Designing a nanobody against a Bacterioplanoides nucleotidyltransferase domain

The target is a nucleotidyltransferase domain-containing protein from unclassified Bacterioplanoides; the sequence used may be just one domain of it. The structures and binding effects described here are computational estimates that would have to be confirmed by experiment.

Target sequence: MQLPEPLLQQVSTYLQQQGVLAAWLYGSFAQGTANQQSDIVLALLLPESSNSWQQLPEFDSALSDLNQRTVNSISIIEAPTPLAYEAIEGKRLFGEGQAMLIEQRVWSKWEDFKYWSQQE

Starting nanobody: QVQLQESGGGLVQAGGSLRLSCAASGNISKYFMVGWYRQAPGKERELVAGIYSGGIKEYADSVKGRFTISRDNAKNTVYLQMNSLKPEDTAVYYCAVWPPLRSNRPGYKLYWGQGTQVTVSS

The predicted pose of the binder on its target:
């Protein structure tokens, strides 16, 4: 099961209106393996601000109402490296060059994380 | 719902050391990651150090070689030993966990405590 493109557009529009700089859909909906009980999981690039992450519960609530399904979002910058890597391997919804910069940094951190995990 | 209680913050001169502790109400050995974030005034919150469920540790580049994360599963406690402290380490430090959202689904959410202030004077 995949999300309908009109619904993805509504999700993207809402997030852009809230000032979110980039977004990725990951997990079962990005893989096409979702079912009726699947959550929508998003990773977001938030504006630089000491309090941007405080908006995530409001985004989750509004997007859950929109989708009639639980939505859970995380900050891509705050995510632990393996989780950030899973997110960028999903579906980029918007963000263009800013998303590309984040993806490059996450990919580099993922390579370092693999190296360090072998040293332990 | 996880409860987290930080302790060990304070004022210290540059070059000094502090040890932060965090007592958790949940079983920390089963979380995706447990660790420490920090937030300096006017800056974004950043991951400082984390321990994954398999025991692998991750550190921010800015603290590698100076900070050491550890845990005591029997006491359900995680520690951050901070050595060679610098003024740029000044921040509120949060104990944080990434529990699974659902047992059979990918997806995690960050929970954290009230924070403990660390101030490093020059």
């Amino acid at each position: 099961m995949q999300l309908p493109e009109p619904l993805l557009q509504q999700v993207s529009t809402y997030l852009q209106q809230q000032g979110v700089l980039a977004a990725w859909l990951y997990g079962s909906f990005a893989q096409g393996t979702a079912n009726q009980q699947s959550d929508i999981v998003l990773a977001l690039l938030l504006p630089e601000s000491s309090n941007s992450w405080q908006q995530l519960p409001e985004f989750d609530s509004a997007l859950s109402d929109l989708n009639q399904r639980t939505v859970n979002s995380i900050s891509i910058i705050e995510a632990p490296t393996p989780l950030a890597y899973e997110a960028i391997e999903g579906k980029r919804l918007f963000g263009e060059g800013q998303a590309m910069l984040i993806e490059q940094r996450v990919w580099s951190k993922w390579e370092d994380f693999k190296y360090w995990s072998q040293q332990e | 719902q996880v409860q987290l209680q930080e302790s060990g913050g304070g004022l210290v001169q540059a070059g000094g050391s502090l040890r932060l502790s965090c007592a958790a109400s949940g079983n920390i050995s089963k979380y995706f990651m447990v660790g420490w974030y920090r937030q300096a005034p006017g800056k974004e919150r950043e991951l400082v150090a984390g321990i994954y469920s398999g025991g692998i540790k991750e550190y921010a580049d800015s603290v590698k070689g100076r900070f050491t994360i550890s845990r005591d599963n029997a006491k359900n406690t995680v520690y951050l030993q901070m050595n060679s402290l610098k003024p740029e380490d000044t921040a509120v430090y949060y104990c944080a966990v990434w529990p699974p959202l659902r047992s059979n689904r990918p997806g995690y959410k960050l929970y954290w405590g009230q924070g403990t202030q660390v101030t490093v004077s020059s």

Residues are numbered sequentially along each chain, without an antibody numbering scheme. The site centres on the target's largely nonpolar stretch from Ala79 to Leu83, with Phe113 nearby and polar residues such as Asp39, Asn72 and Glu78 around it. The starting nanobody meets it with all three CDR loops and part of its framework. Each candidate is made from the running best and compared with it.

1. Tyr52Asn, in CDR2, is expected to reduce affinity. The tyrosine lies against the target's Pro80, Pro82 and Phe113 and hydrogen-bonds to the backbone of Thr81. With asparagine, the complex cannot be modelled with confidence. Proline rings make good partners for aromatic side chains, and a small amide probably cannot replace that packing.

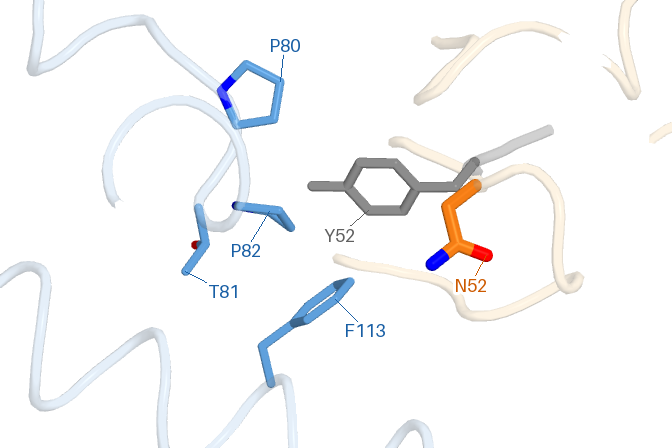
Tyr52Asn beside target Pro80, Thr81, Pro82 and Phe113, with the old side chain gray, the new one orange and target residues blue. Throughout, dashed lines are the polar contacts of just the one model drawn; only those that persist from model to model count as bonds in the text.

2. Gly107Thr, in CDR3, is predicted to be neutral. The glycine only grazes target Val41, and threonine adds equally faint contacts with Asp39 and Asn72. There seems to be room for a side chain here but little for it to grip, and the running best is unchanged.

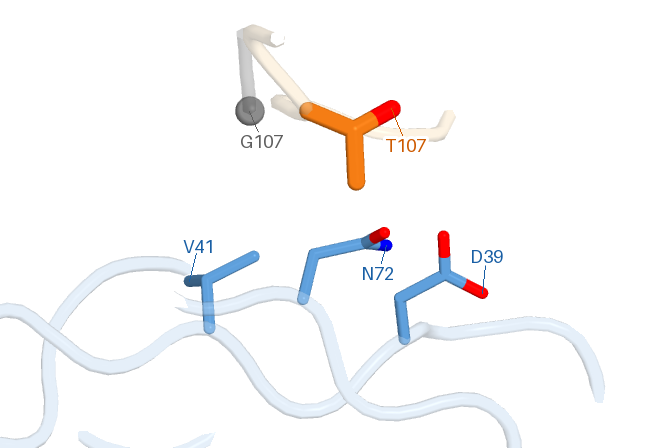
Gly107Thr near target Asp39, Val41 and Asn72.

3. With Leu101Arg, also in CDR3, expected affinity stays about level. Leucine rests on target Asn72, whereas arginine forms a salt bridge with Glu86. Meanwhile the binder's Trp98 loses its packing on target Ile74, and its Tyr108 comes off Leu83. The new charge pair may merely offset the lost hydrophobic contact, and leucine stays.

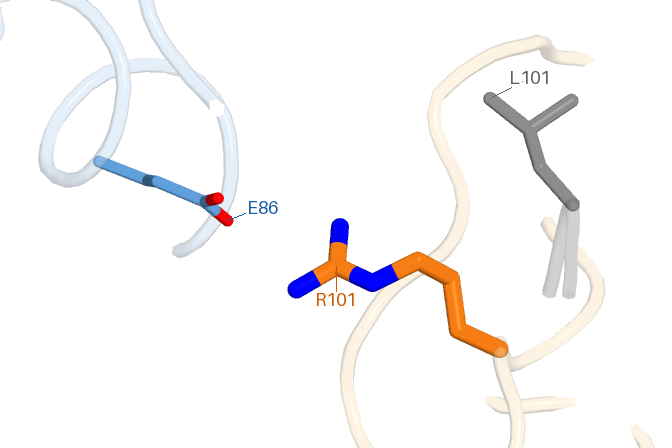
Leu101Arg and target Glu86, with the old binder superposed on the new pose.

4. Tyr52Pro underperforms badly in silico. No reliable pose emerges to replace the tyrosine's contacts with target Pro80, Pro82 and Phe113. Proline is nonpolar but has little reach, and it may also distort the CDR2 backbone.

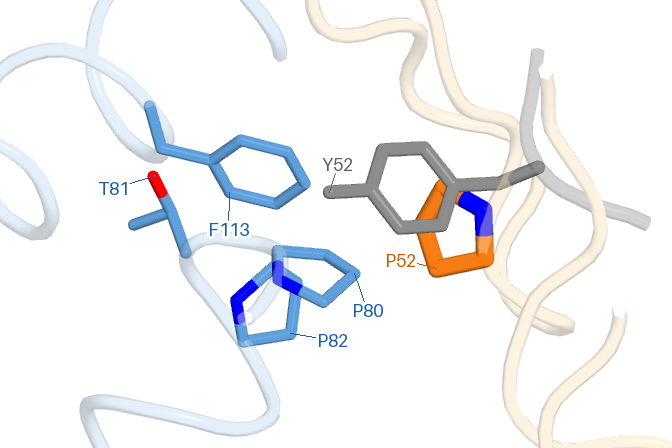
Tyr52Pro beside target Pro80, Thr81, Pro82 and Phe113.

5. Tyr52Ala is predicted to be strongly deleterious. Again the binder's placement is uncertain. Alanine is easy on the backbone, so the simplest explanation for all three substitutions is the missing aromatic ring over the target's prolines and Phe113. Tyrosine remains in the running best.

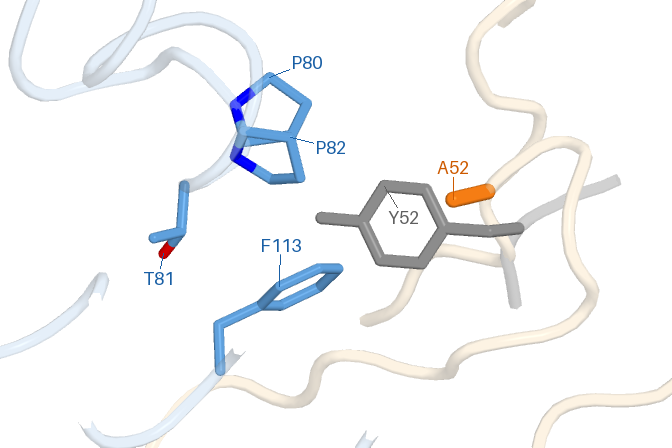
Tyr52Ala beside target Pro80, Thr81, Pro82 and Phe113.

6. Lys109Pro, in CDR3, is expected to reduce affinity. The lysine only brushes target Asp60 and Asn72, yet the variant has no dependable pose, so these contacts hardly explain the result. Proline removes a positive charge and restricts the backbone, and either could matter. The mutation is dropped.

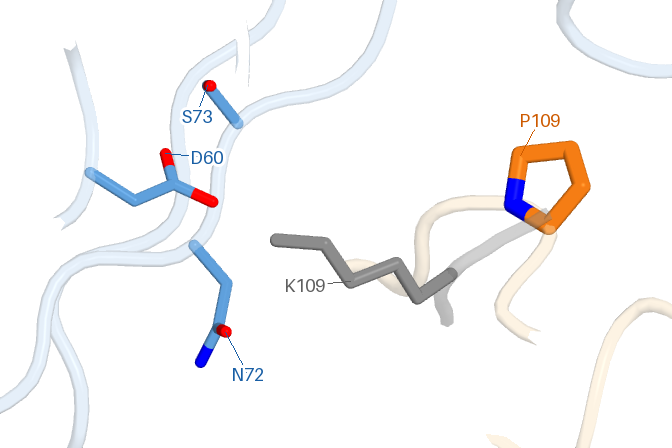
Lys109Pro near target Asp60, Asn72 and Ser73, with the variant superposed on the earlier design's pose.

7. Pro106Gly, in the same loop, is expected to enhance affinity. Proline skims target Gly27 and Val41, and glycine makes similarly light contact with Tyr26, Leu83 and Glu86. The gains appear elsewhere: the binder's Ser103 now hydrogen-bonds to target Asp39, and its Lys109 to the backbone of Ser73. Glycine's flexibility plausibly lets CDR3 settle into a better fit. This candidate becomes the running best.

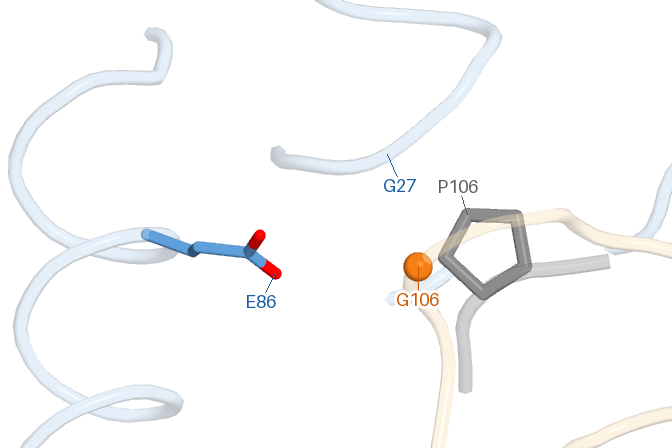
Pro106Gly near target Gly27 and Glu86.

8. Asn104Asp, in CDR3, makes no appreciable difference in silico. Asparagine hydrogen-bonds to the backbone of target Asp39, while aspartate bonds to Ser28 instead, and both pack against Val41. This looks like an even exchange, and it is not carried forward.

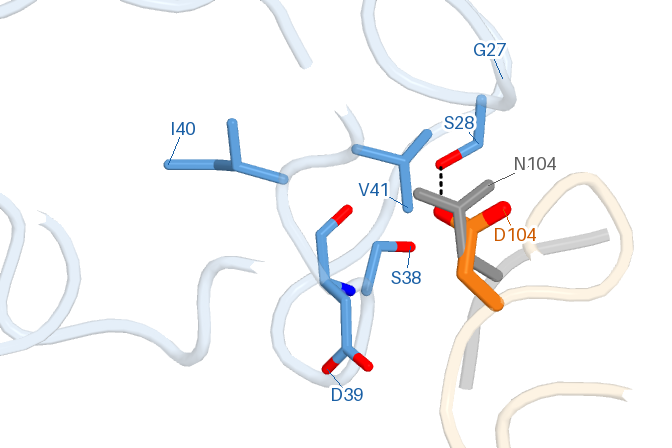
Asn104Asp among target Gly27, Ser28, Ser38, Asp39, Ile40 and Val41.

9. Phe32Gly in CDR1 and Lys57Arg in CDR2 are together predicted to be deleterious. The phenylalanine covers target Pro80, Pro82 and Leu83, where glycine makes no lasting contact. Lys57 has no steady partner, and arginine only just reaches target Glu120. The pose shifts: the binder's Leu101 moves from target Asn72 to Pro82 and its Tyr108 picks up Val41, while its Ser103 loses the hydrogen bond to Asp39 and its Lys109 a salt bridge with Asp60. Losing the ring is the likelier cause, though neither mutation is tested alone. Both are discarded.

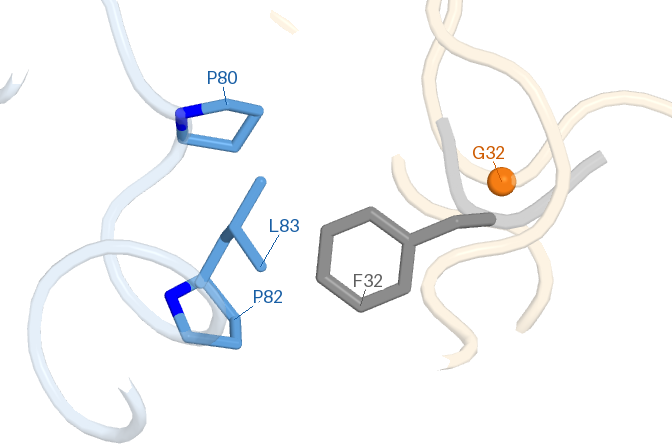
Phe32Gly beside target Pro80, Pro82 and Leu83.

10. For Ser103Asp, in CDR3, the predicted effect is neutral. Serine hydrogen-bonds to target Asp39, with a backbone-to-backbone bond as well, whereas aspartate keeps no steady contact, as one might expect of two neighbouring acids. The binder's Lys109 also loses its links to target Asp60 and Ser73. The contacts do not explain why these losses cost so little. Serine stays.

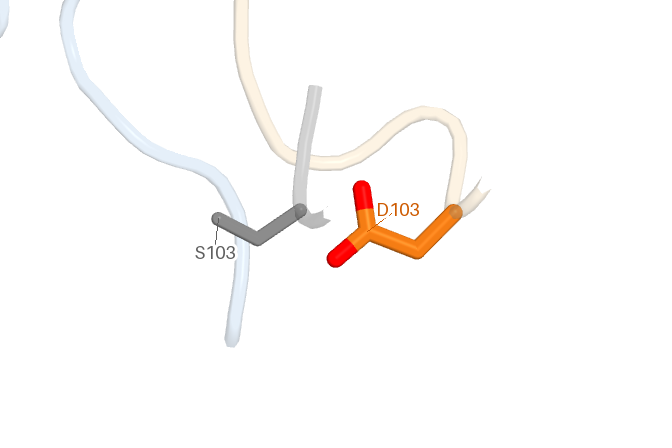
Ser103Asp, with the old binder superposed on the new pose and no target residue close enough to be drawn.

11. The candidate combining Phe32Tyr with Arg105Ser, in CDR3, outperforms the running best in silico. Tyrosine keeps the packing on target Pro80 and Leu83, gives up Pro82, and hydrogen-bonds to the Leu83 backbone. Arg105 only grazes target Gly27 and Ser28, but the smaller serine uses its backbone to hydrogen-bond with Ser28 and packs against Asp39.

Elsewhere, the binder's Ser103 engages target Asp39 more closely and its Glu58 packs on Phe113, although its Tyr52 and Lys109 lose their bonds to the backbone of Thr81 and Ser73, respectively. Either mutation could account for the improvement, and both are carried forward.

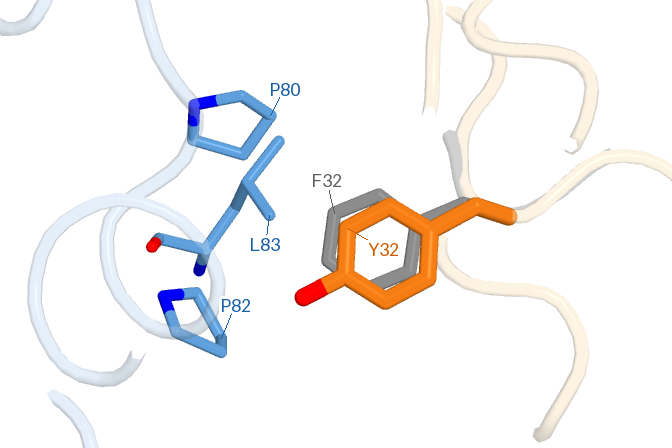
Phe32Tyr beside target Pro80, Pro82 and Leu83.

12. Tyr32Leu with Tyr108Phe, in CDR3, is expected to reduce affinity sharply. Leu32 retains contact with target Pro80 but loses both the packing and the hydrogen bond at Leu83. Phe108 still sits on Leu83 and adds Ile74. Other binder contacts also go: Glu58 with target Phe113, Leu101 with Asn72, and Ser103 with the Asp39 backbone. A need for an aromatic ring at position 32 would fit this and the glycine result, but the loss of the Tyr108 hydroxyl may contribute. Both tyrosines are kept.

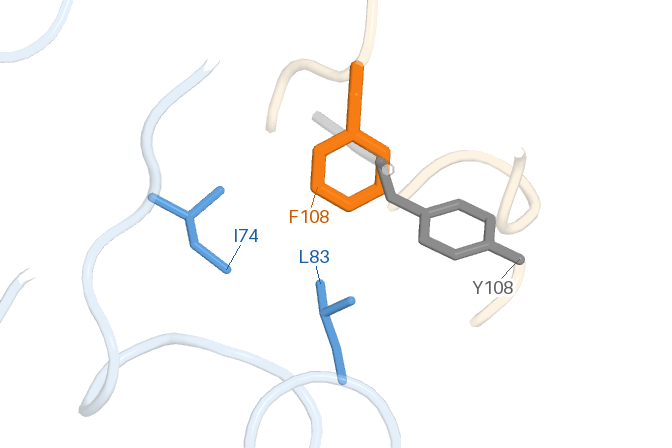
Tyr108Phe beside target Ile74 and Leu83.

13. Asn104Asp, now on the updated running best, is again predicted to be neutral. Here asparagine makes only glancing contact with target Ser28 and Ser38, and aspartate gains a backbone hydrogen bond to Ser38. The position appears indifferent to the added charge in either background, and asparagine remains.

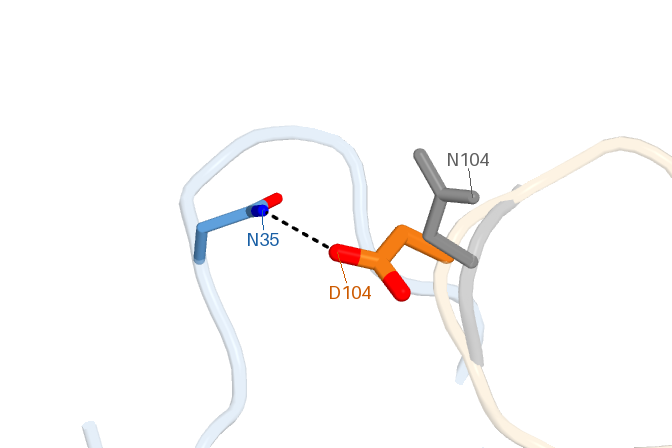
Asn104Asp near target Asn35.

14. Tyr52Phe is predicted to be beneficial. Phenylalanine preserves the packing on target Pro80, Pro82 and Phe113, and the tyrosine's hydrogen bond to Thr81 is already absent in the running best. The binder's Leu47 gains packing on target Pro80 and its Glu58 on Thr81, while its Tyr32 leaves Pro80. Removing an apparently unneeded hydroxyl may let this patch close more snugly, consistent with the ring being what matters at position 52. This is the new running best.

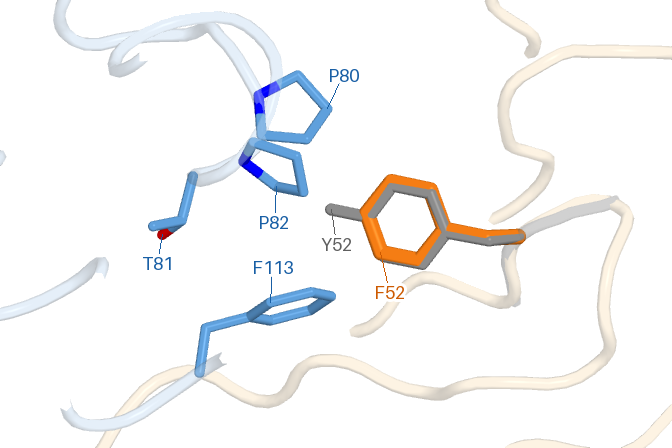
Tyr52Phe beside target Pro80, Thr81, Pro82 and Phe113.

15. Lys30Ser, in CDR1, leaves expected affinity essentially unchanged. Neither side chain makes steady contact with the target, which probably explains the indifference. Lysine is retained.

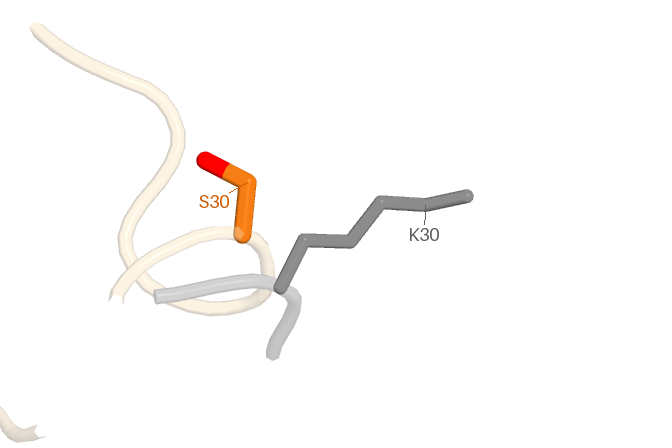
Lys30Ser, with no target residue close enough to be drawn.

The overall best is candidate 14, carrying Phe32Tyr, Tyr52Phe, Arg105Ser and Pro106Gly. It far outperforms the starting design in silico, and its interface is modelled with confidence.

Final nanobody: QVQLQESGGGLVQAGGSLRLSCAASGNISKYYMVGWYRQAPGKERELVAGIFSGGIKEYADSVKGRFTISRDNAKNTVYLQMNSLKPEDTAVYYCAVWPPLRSNSGGYKLYWGQGTQVTVSS

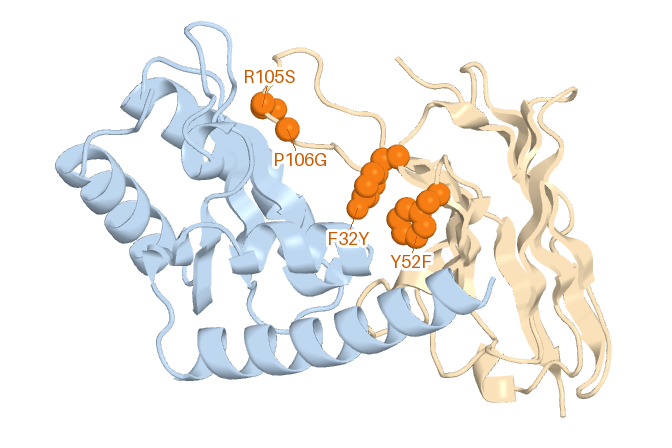
The final complex, with the target pale blue, the binder pale orange and side chains that differ from the start shown as orange spheres.

Above all, the predictions favor aromatic cover for the target's Pro80 to Leu83 stretch. Binder position 52 needs a ring against target Pro80, Pro82 and Phe113, with phenylalanine preferred in the final background. Tyrosine suits binder position 32, where it packs on target Leu83 and bonds to its backbone, though it was only tested alongside another mutation. The binder's Met33, Leu47, Trp98 and Tyr108 complete this hydrophobic core.

In CDR3, the models favor glycine at 106 and accommodate small serines at 103 and 105 against target Asp39 and Ser28, with the binder's Lys109 paired to target Asp60. The framework's Tyr37, Arg45 and Trp112 hold target Glu78 and Trp53, and Glu58 in CDR2 hydrogen-bonds to target Thr81, but none of these was varied. The changes tried at binder positions 30, 101, 103, 104 and 107 offer no predicted gain, even when they add a salt bridge or hydrogen bond. The predictions argue against small side chains at 52, proline at 109 and, less certainly, non-aromatic residues at 32.